Interviewer: The target is the bacterial lipoprotein-releasing system ATP-binding protein LolD: MRGIDLEVKGGEAVAIVGVSGAGKSTLLHLLAGLDRPTAGKIELQGQSYQALSDEQLARVRARSIGIVYQAHHLLPEFTALENVMMPALIARHDQKDADKTARELLSDVGLAHRLTHRPGELSGGEQQRVAIARALALSPELLLADEPTGNLDMKTSEGVHELLSELQARRGLTLVIVTHNEHLAAAMEHTVRLVDGHLE

The starting nanobody, numbered sequentially like the target, is: EVQVVESGGGLVQPGGSLRLSCAASGFSLSDSAWALGWYRQAPGNQHERVAIIFSGGITYYPDSVKGRFTISRDNAKNTGYLQMNSLKSEDTAVYYCAAYDLELIPATYWGQGTQVTVSS

This is the structural model for those sequences.
């Protein structure tokens, strides 16, 4: 990425398209606050990442950003409920509160009937819904999705995309989806195209 | 490279006690993004989780071992432990330590296992 200038307002839903595999990895690292841009600036929800100290940026990553990947990355030895609780337990939240929040999140993604199922007992769409719920476990202000339906058939992809849109609207999330799927991108509130390291 | 290595298995009489150790390397158990678990597998059975501990100290046990097994850790030694009391013949299994990296892309790292045999 050469001097990318990107601004995403709080509560906004943005799709980023045209990103190559190598440029995609770089962009996702910048958006997740893992790297600082060498040129240009990234501002999300009114926050310039370049202005934060390393300690402040680490806190933003841990508490303010939820990430959904193309592969669900669920821990196969844990149930859906346990997978969703995990970020809160790691962050030393009260166990009773973590359980309550995880149950609410799984209900919000349509899996109130799947709490005790393990990933191997879930469909691909259900697995991705659990991963979305897990990404929301710490009540992040930003949800970053990297090809969230890339491993799913079209019908299942539409269902997950509708879920993401519903969650974004209902929870007031800032949503950034990086995808090659032009159909998904066209349904988003805003679409930004990355061409040769520049946004159009 | 992330590794966990179990030790402390052996032969013990019913009613006896044994403490397993899980030496961690390549990461710090004090790191908030990691959790440690103990599993067992008897011949012909699936892995059963018998304990898990999170960086915040929260622990979980299934009913089959609750009150008899205690998971703990020593962050200074970067080592986890499973204290097993009131052992029964059905506790006979290979016991595995598992480390969970939960920072960015979740992953599980397994040890090689240590045999525990409960027999008179």
């Amino acid at each position: 990425m050469r001097g990318i200038d990107l601004e995403v307002k709080g509560g906004e839903a943005v799709a980023i398209v045209g990103v190559s595999g190598a440029g995609k990895s770089t962009l996702l690292h910048l958006l997740a606050g893992l790297d600082r841009p060498t040129a240009g600036k990234i501002e999300l929800q009114g926050q310039s990442y370049q202005a934060l100290s390393d300690e402040q940026l680490a806190r933003v990553r841990a508490r303010s950003i939820g990430i959904v990947y193309q592969a669900h990355h669920l821990l196969p030895e844990f149930t859906a409920l346990e997978n969703v609780m995990m970020p809160a337990l790691i962050a030393r939240h009260d166990q009773k509160d973590a359980d309550k929040t995880a149950r609410e999140l799984l209900s919000d993604v349509g899996l109130a009937h799947r709490l005790t199922h393990r990933p191997g007992e879930l469909s691909g769409g259900e697995q991705q819904r659990v991963a979305i719920a897990r990404a929301l476990a710490l009540s992040p202000e930003l949800l970053l999705a990297d090809e969230p339906t890339g491993n799913l058939d079209m019908k299942t992809s539409e269902g997950v995309h509708e879920l993401l849109s519903e969650l974004q609207a209902r929870r007031g999330l800032t949503l950034v989806i990086v995808t090659h799927n032009e159909h998904l991108a066209a349904a988003m509130e805003h679409t930004v195209r990355l061409v040769d390291g520049h946004l159009e | 490279e992330v590794q966990v290595v179990e030790s402390g298995g052996g032969l013990v009489q019913p009613g006896g006690s044994l403490r397993l150790s899980c030496a961690a390397s390549g990461f710090s158990l004090s790191d908030s993004a990691w959790a440690l678990g103990w599993y067992r597998q008897a011949p012909g059975n699936q892995h059963e989780r018998v304990a898990i501990i999170f960086s915040g100290g929260i622990t979980y046990y299934p009913d089959s071992v609750k009150g008899r097994f205690t998971i703990s850790r020593d962050n200074a030694k970067n080592t986890g432990y499973l204290q097993m009391n009131s052992l029964k013949s059905e506790d006979t299994a290979v016991y595995y330590c598992a480390a969970y990296d939960l920072e960015l892309i979740p992953a599980t790292y397994w040890g090689q296992g240590t045999q525990v045999t409960v027999s008179s």

Designer: Every structure and binding outcome here is predicted, and none is measured.

Interviewer: I'm tempted to drop the binder swap Gly56→Asp. Would I miss a better binder?

Designer: No, predicted binding falls sharply. Gly56, in CDR2, just grazes the target's Arg92. Aspartate might seem a natural partner for that positive charge, but the mutant has no reliable modelled placement, so contacts can't explain the loss.

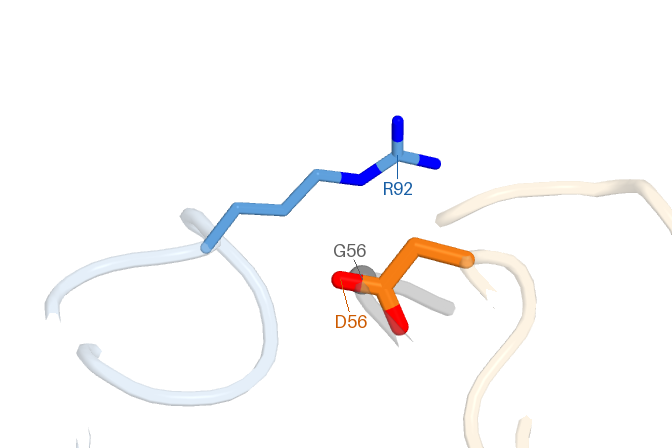
Binder Gly56→Asp near target Arg92, with the old side chain gray, the new one orange and target residues blue. Each close-up shows one of several predicted models, with close polar atoms joined by dashes; the text goes by what most predictions agree on, which may be fewer bonds.

Interviewer: What would you expect from Tyr60→Arg?

Designer: Stronger predicted binding, so this mutant becomes the parent, the design that further swaps build on. In CDR2, Tyr60 rests against the target's Leu89 and Gln95 and hydrogen-bonds to the latter. Arginine keeps that bond without the packing, while binder Thr108 loses its hydrogen bond to target Glu77. Those losses leave the gain unexplained.

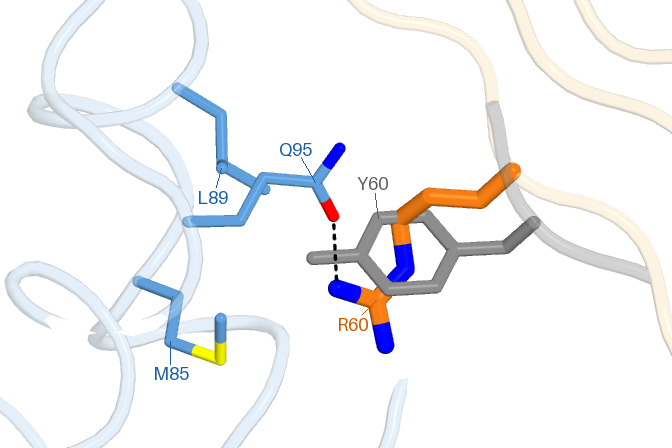
Binder Tyr60→Arg with target Met85, Leu89 and Gln95.

Interviewer: Does the Ser55→Asn mutant bind more tightly than the parent?

Designer: No, less tightly in the prediction. Ser55 in CDR2 brushes the target's Ile90, whereas asparagine finds no lasting contact, although binder Phe54 now reaches Ile90. A larger polar group may be awkward beside that hydrophobic residue.

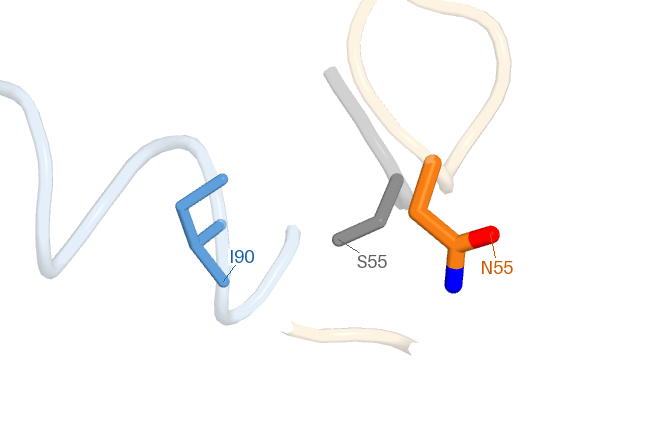
Binder Ser55→Asn with target Ile90.

Interviewer: I was wondering whether Ile58→Arg weakens the binder.

Designer: It's predicted to be about equivalent. Ile58 in CDR2 lies against the target's Leu89 and Gln95. Arginine keeps Leu89 and hydrogen-bonds to the backbone of target His93, while binder Pro106 loses contact with target Leu75. The gains and losses may cancel, and isoleucine stays.

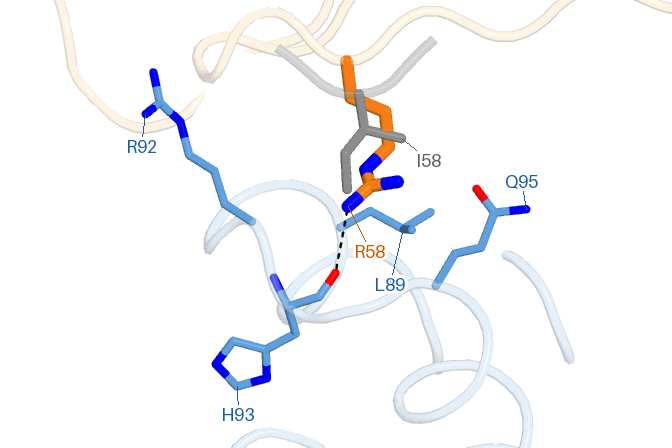
Binder Ile58→Arg with target Leu89, Arg92, His93 and Gln95.

Interviewer: If we introduce Gly56→Thr and Ile58→Gln together, should the binder improve?

Designer: No, expect a decline. In this parent, Gly56's backbone hydrogen-bonds to the target's Arg92, and threonine replaces that bond with packing. Gln58 only skims target Leu89, His93 and Gln95, giving up isoleucine's closer fit. Binder Thr108 regains its bond to target Glu77, but binder Pro106 loses target His73. Either swap could be responsible.

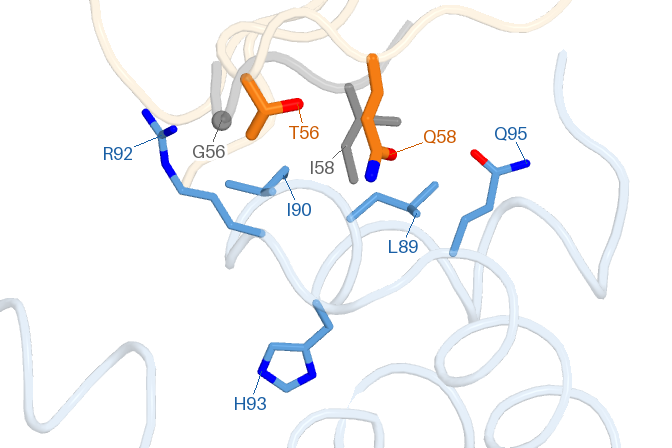
Binder Gly56→Thr and Ile58→Gln with target Leu89, Arg92, His93 and Gln95.

Interviewer: Is Gly56→Ile worth synthesizing if I want tighter binding?

Designer: No, it's predicted to bind worse. Again packing replaces the backbone hydrogen bond to target Arg92, and binder Pro106 loses target His73. This swap comes alone, so it implicates position 56 directly. Glycine may allow a backbone shape or close approach that larger residues hinder.

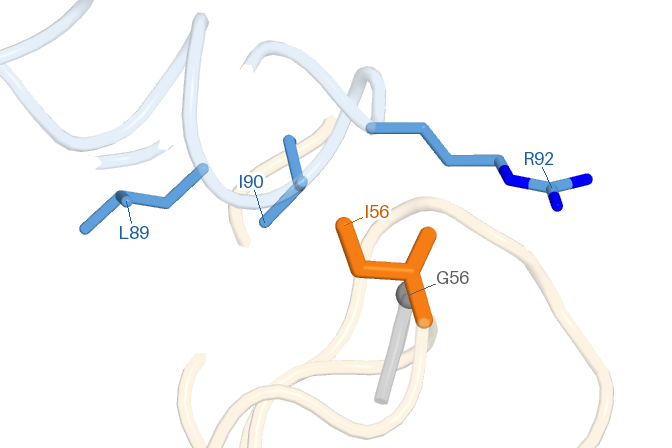
Binder Gly56→Ile with target Leu89, Ile90 and Arg92.

Interviewer: Would I miss a better binder by skipping Ser55→Met with Leu102→Tyr?

Designer: No, skip it; computed binding is far worse. Leu102 in CDR3 sits against the target's hydrophobic Leu75, Met86 and Ile90. Tyrosine keeps those, adds target Pro87 and Arg134, and hydrogen-bonds to the backbone of target Asn83. Met55 only grazes target Ile90 and Arg92, and binder Arg49 loses its bond to the backbone of target Glu77. Extra bulk may disturb the fit, though neither swap can be singled out.

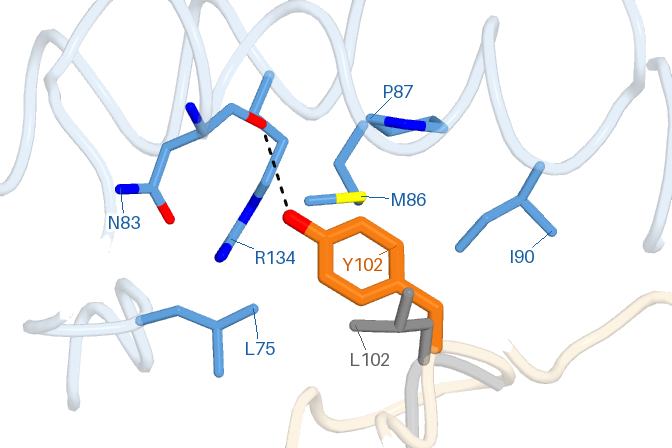
Binder Leu102→Tyr with target Leu75, Asn83, Met86, Pro87, Ile90 and Arg134.

Interviewer: What should I expect from Phe54→Tyr with Arg60→Gln?

Designer: Expect stronger binding, and both swaps enter the parent. In CDR2, Tyr54 covers the target's Met86 and Leu89 just as phenylalanine does, keeping a ring on that hydrophobic helix surface. Gln60 gives up arginine's hydrogen bond to target Gln95 and only lightly touches it and Leu89. The pair adds a hydroxyl and removes a positive charge, but the contacts don't reveal which helps.

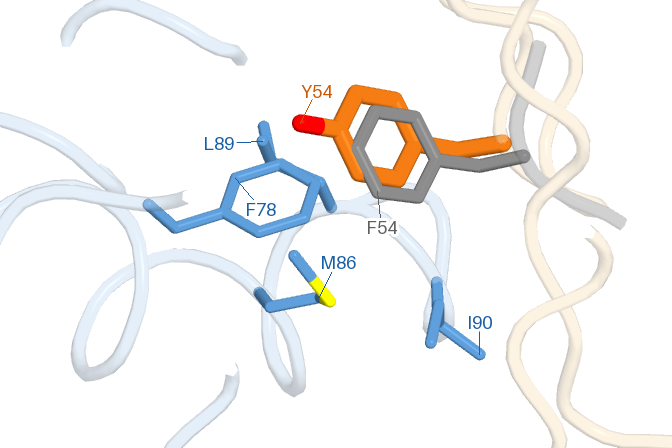
Binder Phe54→Tyr with target Phe78, Met86, Leu89 and Ile90.

Interviewer: Does a mutant with Tyr54→Phe and Ile105→Gly hold on more tightly than the parent?

Designer: No, less tightly, as modelled. Either ring at 54 contacts target Met86 and Leu89. In CDR3, Ile105 leans on the target's Tyr69 and His73, which glycine hardly reaches, though binder Thr108 gains packing and a hydrogen bond with target Glu77. Losing isoleucine's side chain and loosening the loop is a plausible cause, but the reversal at 54 could contribute.

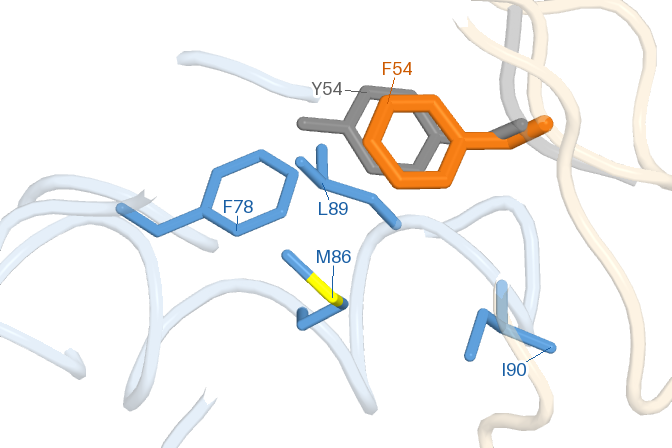
Binder Tyr54→Phe with target Phe78, Met86, Leu89 and Ile90.

Interviewer: Could you tell me whether Ala33→Val with Leu102→Phe makes a weaker binder?

Designer: Yes, a weaker one is predicted. Position 33, in CDR1, makes only glancing contact with target Ile90 either way. Leu102 here touches target Met86 and Ile90, and phenylalanine extends that to Leu75, Pro87 and Arg134. Once more a ring at 102 touches more of the target in a poorer mutant, though its partner swap prevents firm blame.

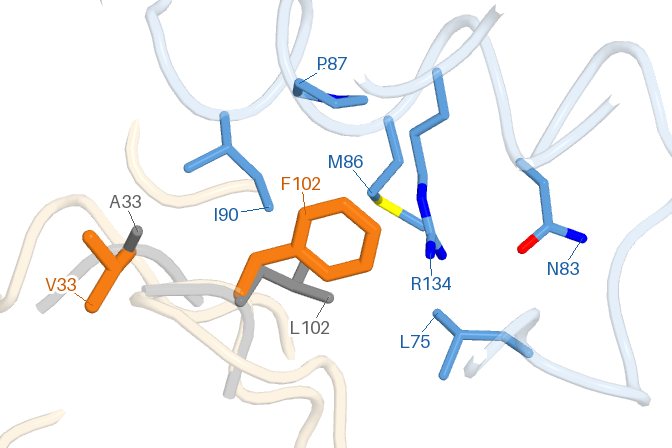
Binder Ala33→Val and Leu102→Phe with target Leu75, Met86, Pro87, Ile90 and Arg134.

Interviewer: Should we expect an improvement from Leu104→Ile?

Designer: No, expect no meaningful change. Both side chains at this CDR3 position meet the target's Leu34. They share size and hydrophobicity, so the contact seems indifferent to their branching. The parent keeps leucine.

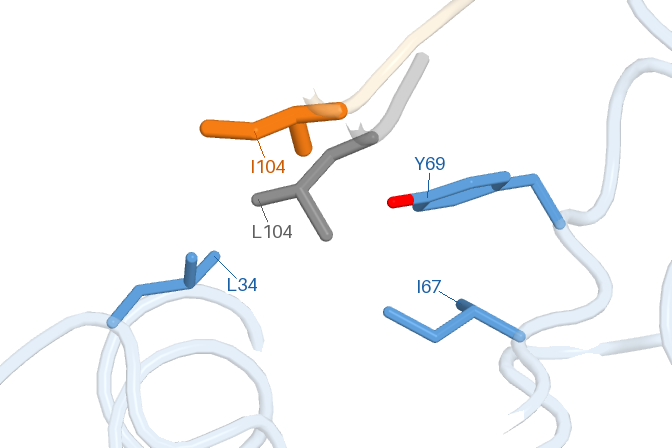
Binder Leu104→Ile with target Leu34, Ile67 and Tyr69.

Interviewer: Is Tyr54→Lys worth making for tighter binding?

Designer: No, its predicted binding is far worse. Tyrosine lies over the target's Met86 and Leu89, while the lysine mutant can't be placed with confidence. I infer that a flexible, charged chain is a poor substitute for a ring on this nonpolar patch.

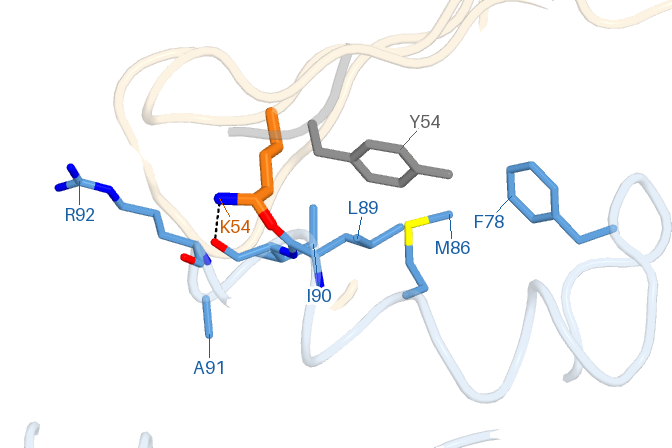
Binder Tyr54→Lys with target Phe78, Met86, Leu89 and Ile90.

Interviewer: Suppose I drop Tyr100→His from the panel. Would I miss a better binder?

Designer: Yes, it's predicted to bind better, and it joins the parent. Tyr100 in CDR3 contacts the target's Leu75 and Phe78; histidine keeps Phe78 and trades Leu75 for Glu77. Binder Leu102 gains target Pro87, binder Pro106 gains target Arg134, and binder Thr108 hydrogen-bonds to Glu77. The smaller polar ring may suit its acidic neighbour and let the loop settle closer.

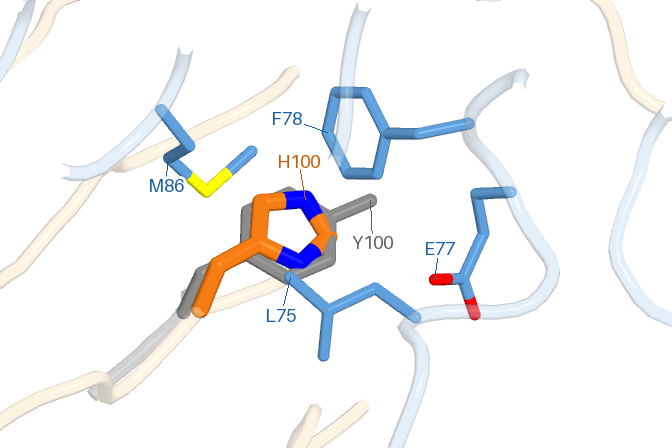
Binder Tyr100→His with target Leu75, Glu77, Phe78 and Met86.

Interviewer: What would you expect if Gly56→Asp were applied to this parent?

Designer: Expect much weaker binding. Where glycine brushes the target's Ile90 and Arg92, aspartate forms a salt bridge with Arg92, but the whole binder shifts. In its framework, Tyr39 moves from target Glu77 to Met86, and Arg49 loses its hold on target Glu77 and Phe78. Binder Gln46 and His47 pick up target Glu82 and Phe78, respectively. One charge pair apparently can't repay that rearrangement.

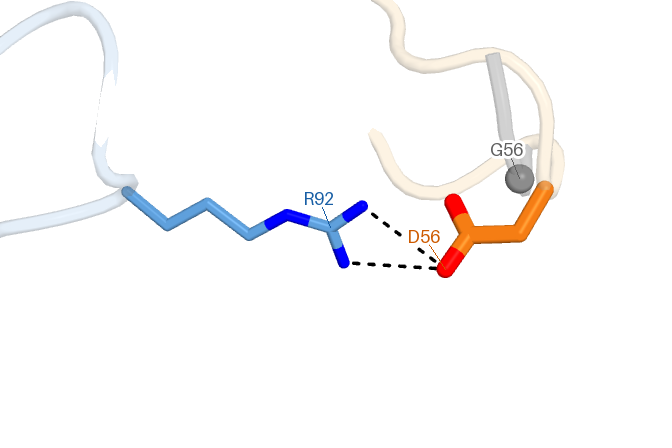
Binder Gly56→Asp with target Arg92, the old binder overlaid on the new pose.

Interviewer: Does Leu104→Glu bind more tightly than the parent?

Designer: No, the modelled binding is weaker. Leu104 now nestles against the target's Leu34 and Tyr69, and its backbone hydrogen-bonds to Tyr69. Glutamate retains only a faint touch on Tyr69. Binder Pro106 gains target Leu75, but binder Tyr54 loses target Met86 and Ile90, and binder Gln60 loses its bond to target Gln95. A charge seems to suit this hydrophobic spot poorly, with effects reaching CDR2.

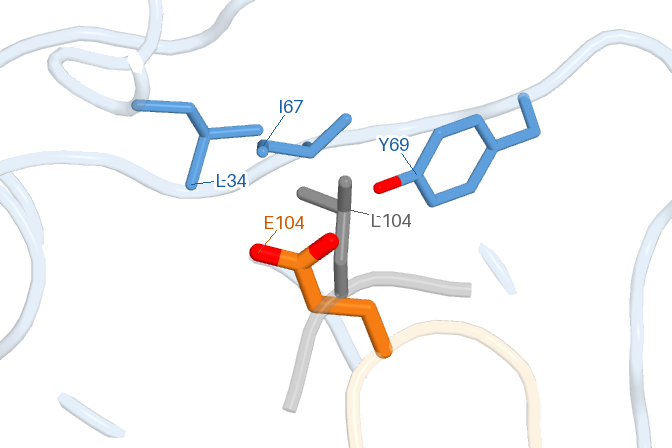
Binder Leu104→Glu with target Leu34, Ile67 and Tyr69.

Interviewer: I wonder whether Leu36→Met weakens binding.

Designer: No, it's predicted to be about the same. Neither residue at this CDR1 position makes a consistent target contact, which probably explains why one hydrophobic chain can stand in for the other. Leucine stays.

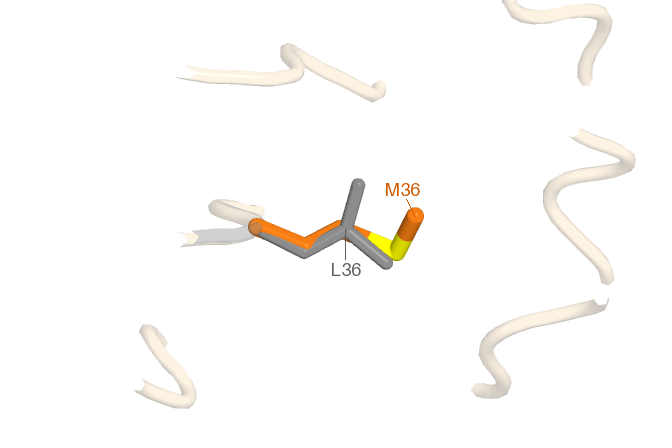
Binder Leu36→Met, with no target residue close enough to draw.

Interviewer: Which design comes out best overall?

Designer: The one carrying Phe54→Tyr, Tyr60→Gln by way of arginine, and Tyr100→His. It's predicted to bind far better than the start, with a confidently modelled interface.

Its sequence is: EVQVVESGGGLVQPGGSLRLSCAASGFSLSDSAWALGWYRQAPGNQHERVAIIYSGGITQYPDSVKGRFTISRDNAKNTGYLQMNSLKSEDTAVYYCAAHDLELIPATYWGQGTQVTVSS

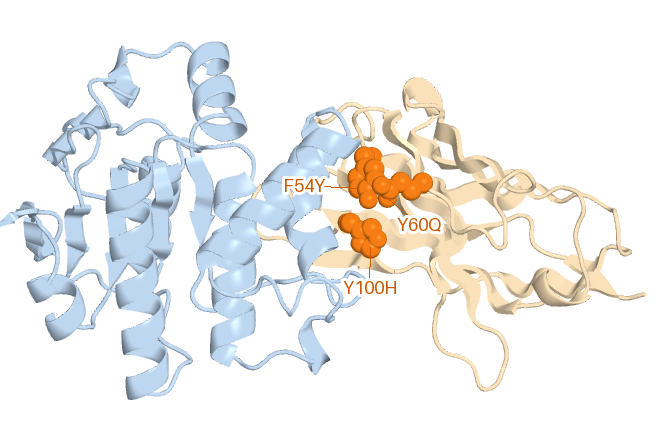
The final complex, with the target pale blue, the binder pale orange and side chains that differ from the start as orange spheres.

Interviewer: So what does this target want from a binder?

Designer: The predictions favor hydrophobic cover for the target's helical Met86, Pro87, Leu89 and Ile90, supplied by an aromatic ring at binder position 54 along with Ile58 and Leu102. The target's Leu34, Tyr69 and His73 are met by nonpolar CDR3 residues: leucine or isoleucine at 104, then Ile105 and Pro106.

Around the target's Glu77 and Phe78, they favor histidine over tyrosine at binder position 100, alongside the binder's Tyr39, Arg49, Ile52, Thr108 and Trp110, whose roles rest on contacts alone. Arg49 also forms a salt bridge with target Glu82, and the binder's neutral, polar Gln60 hydrogen-bonds to target Gln95.

They also favor keeping binder Gly56 and Ser55 small, and avoiding lysine at 54 or glutamate at 104. Rings at 102 and glycine at 105 look unpromising, though that evidence comes only from paired swaps. Extra contacts, even a salt bridge, don't by themselves mean better predicted binding.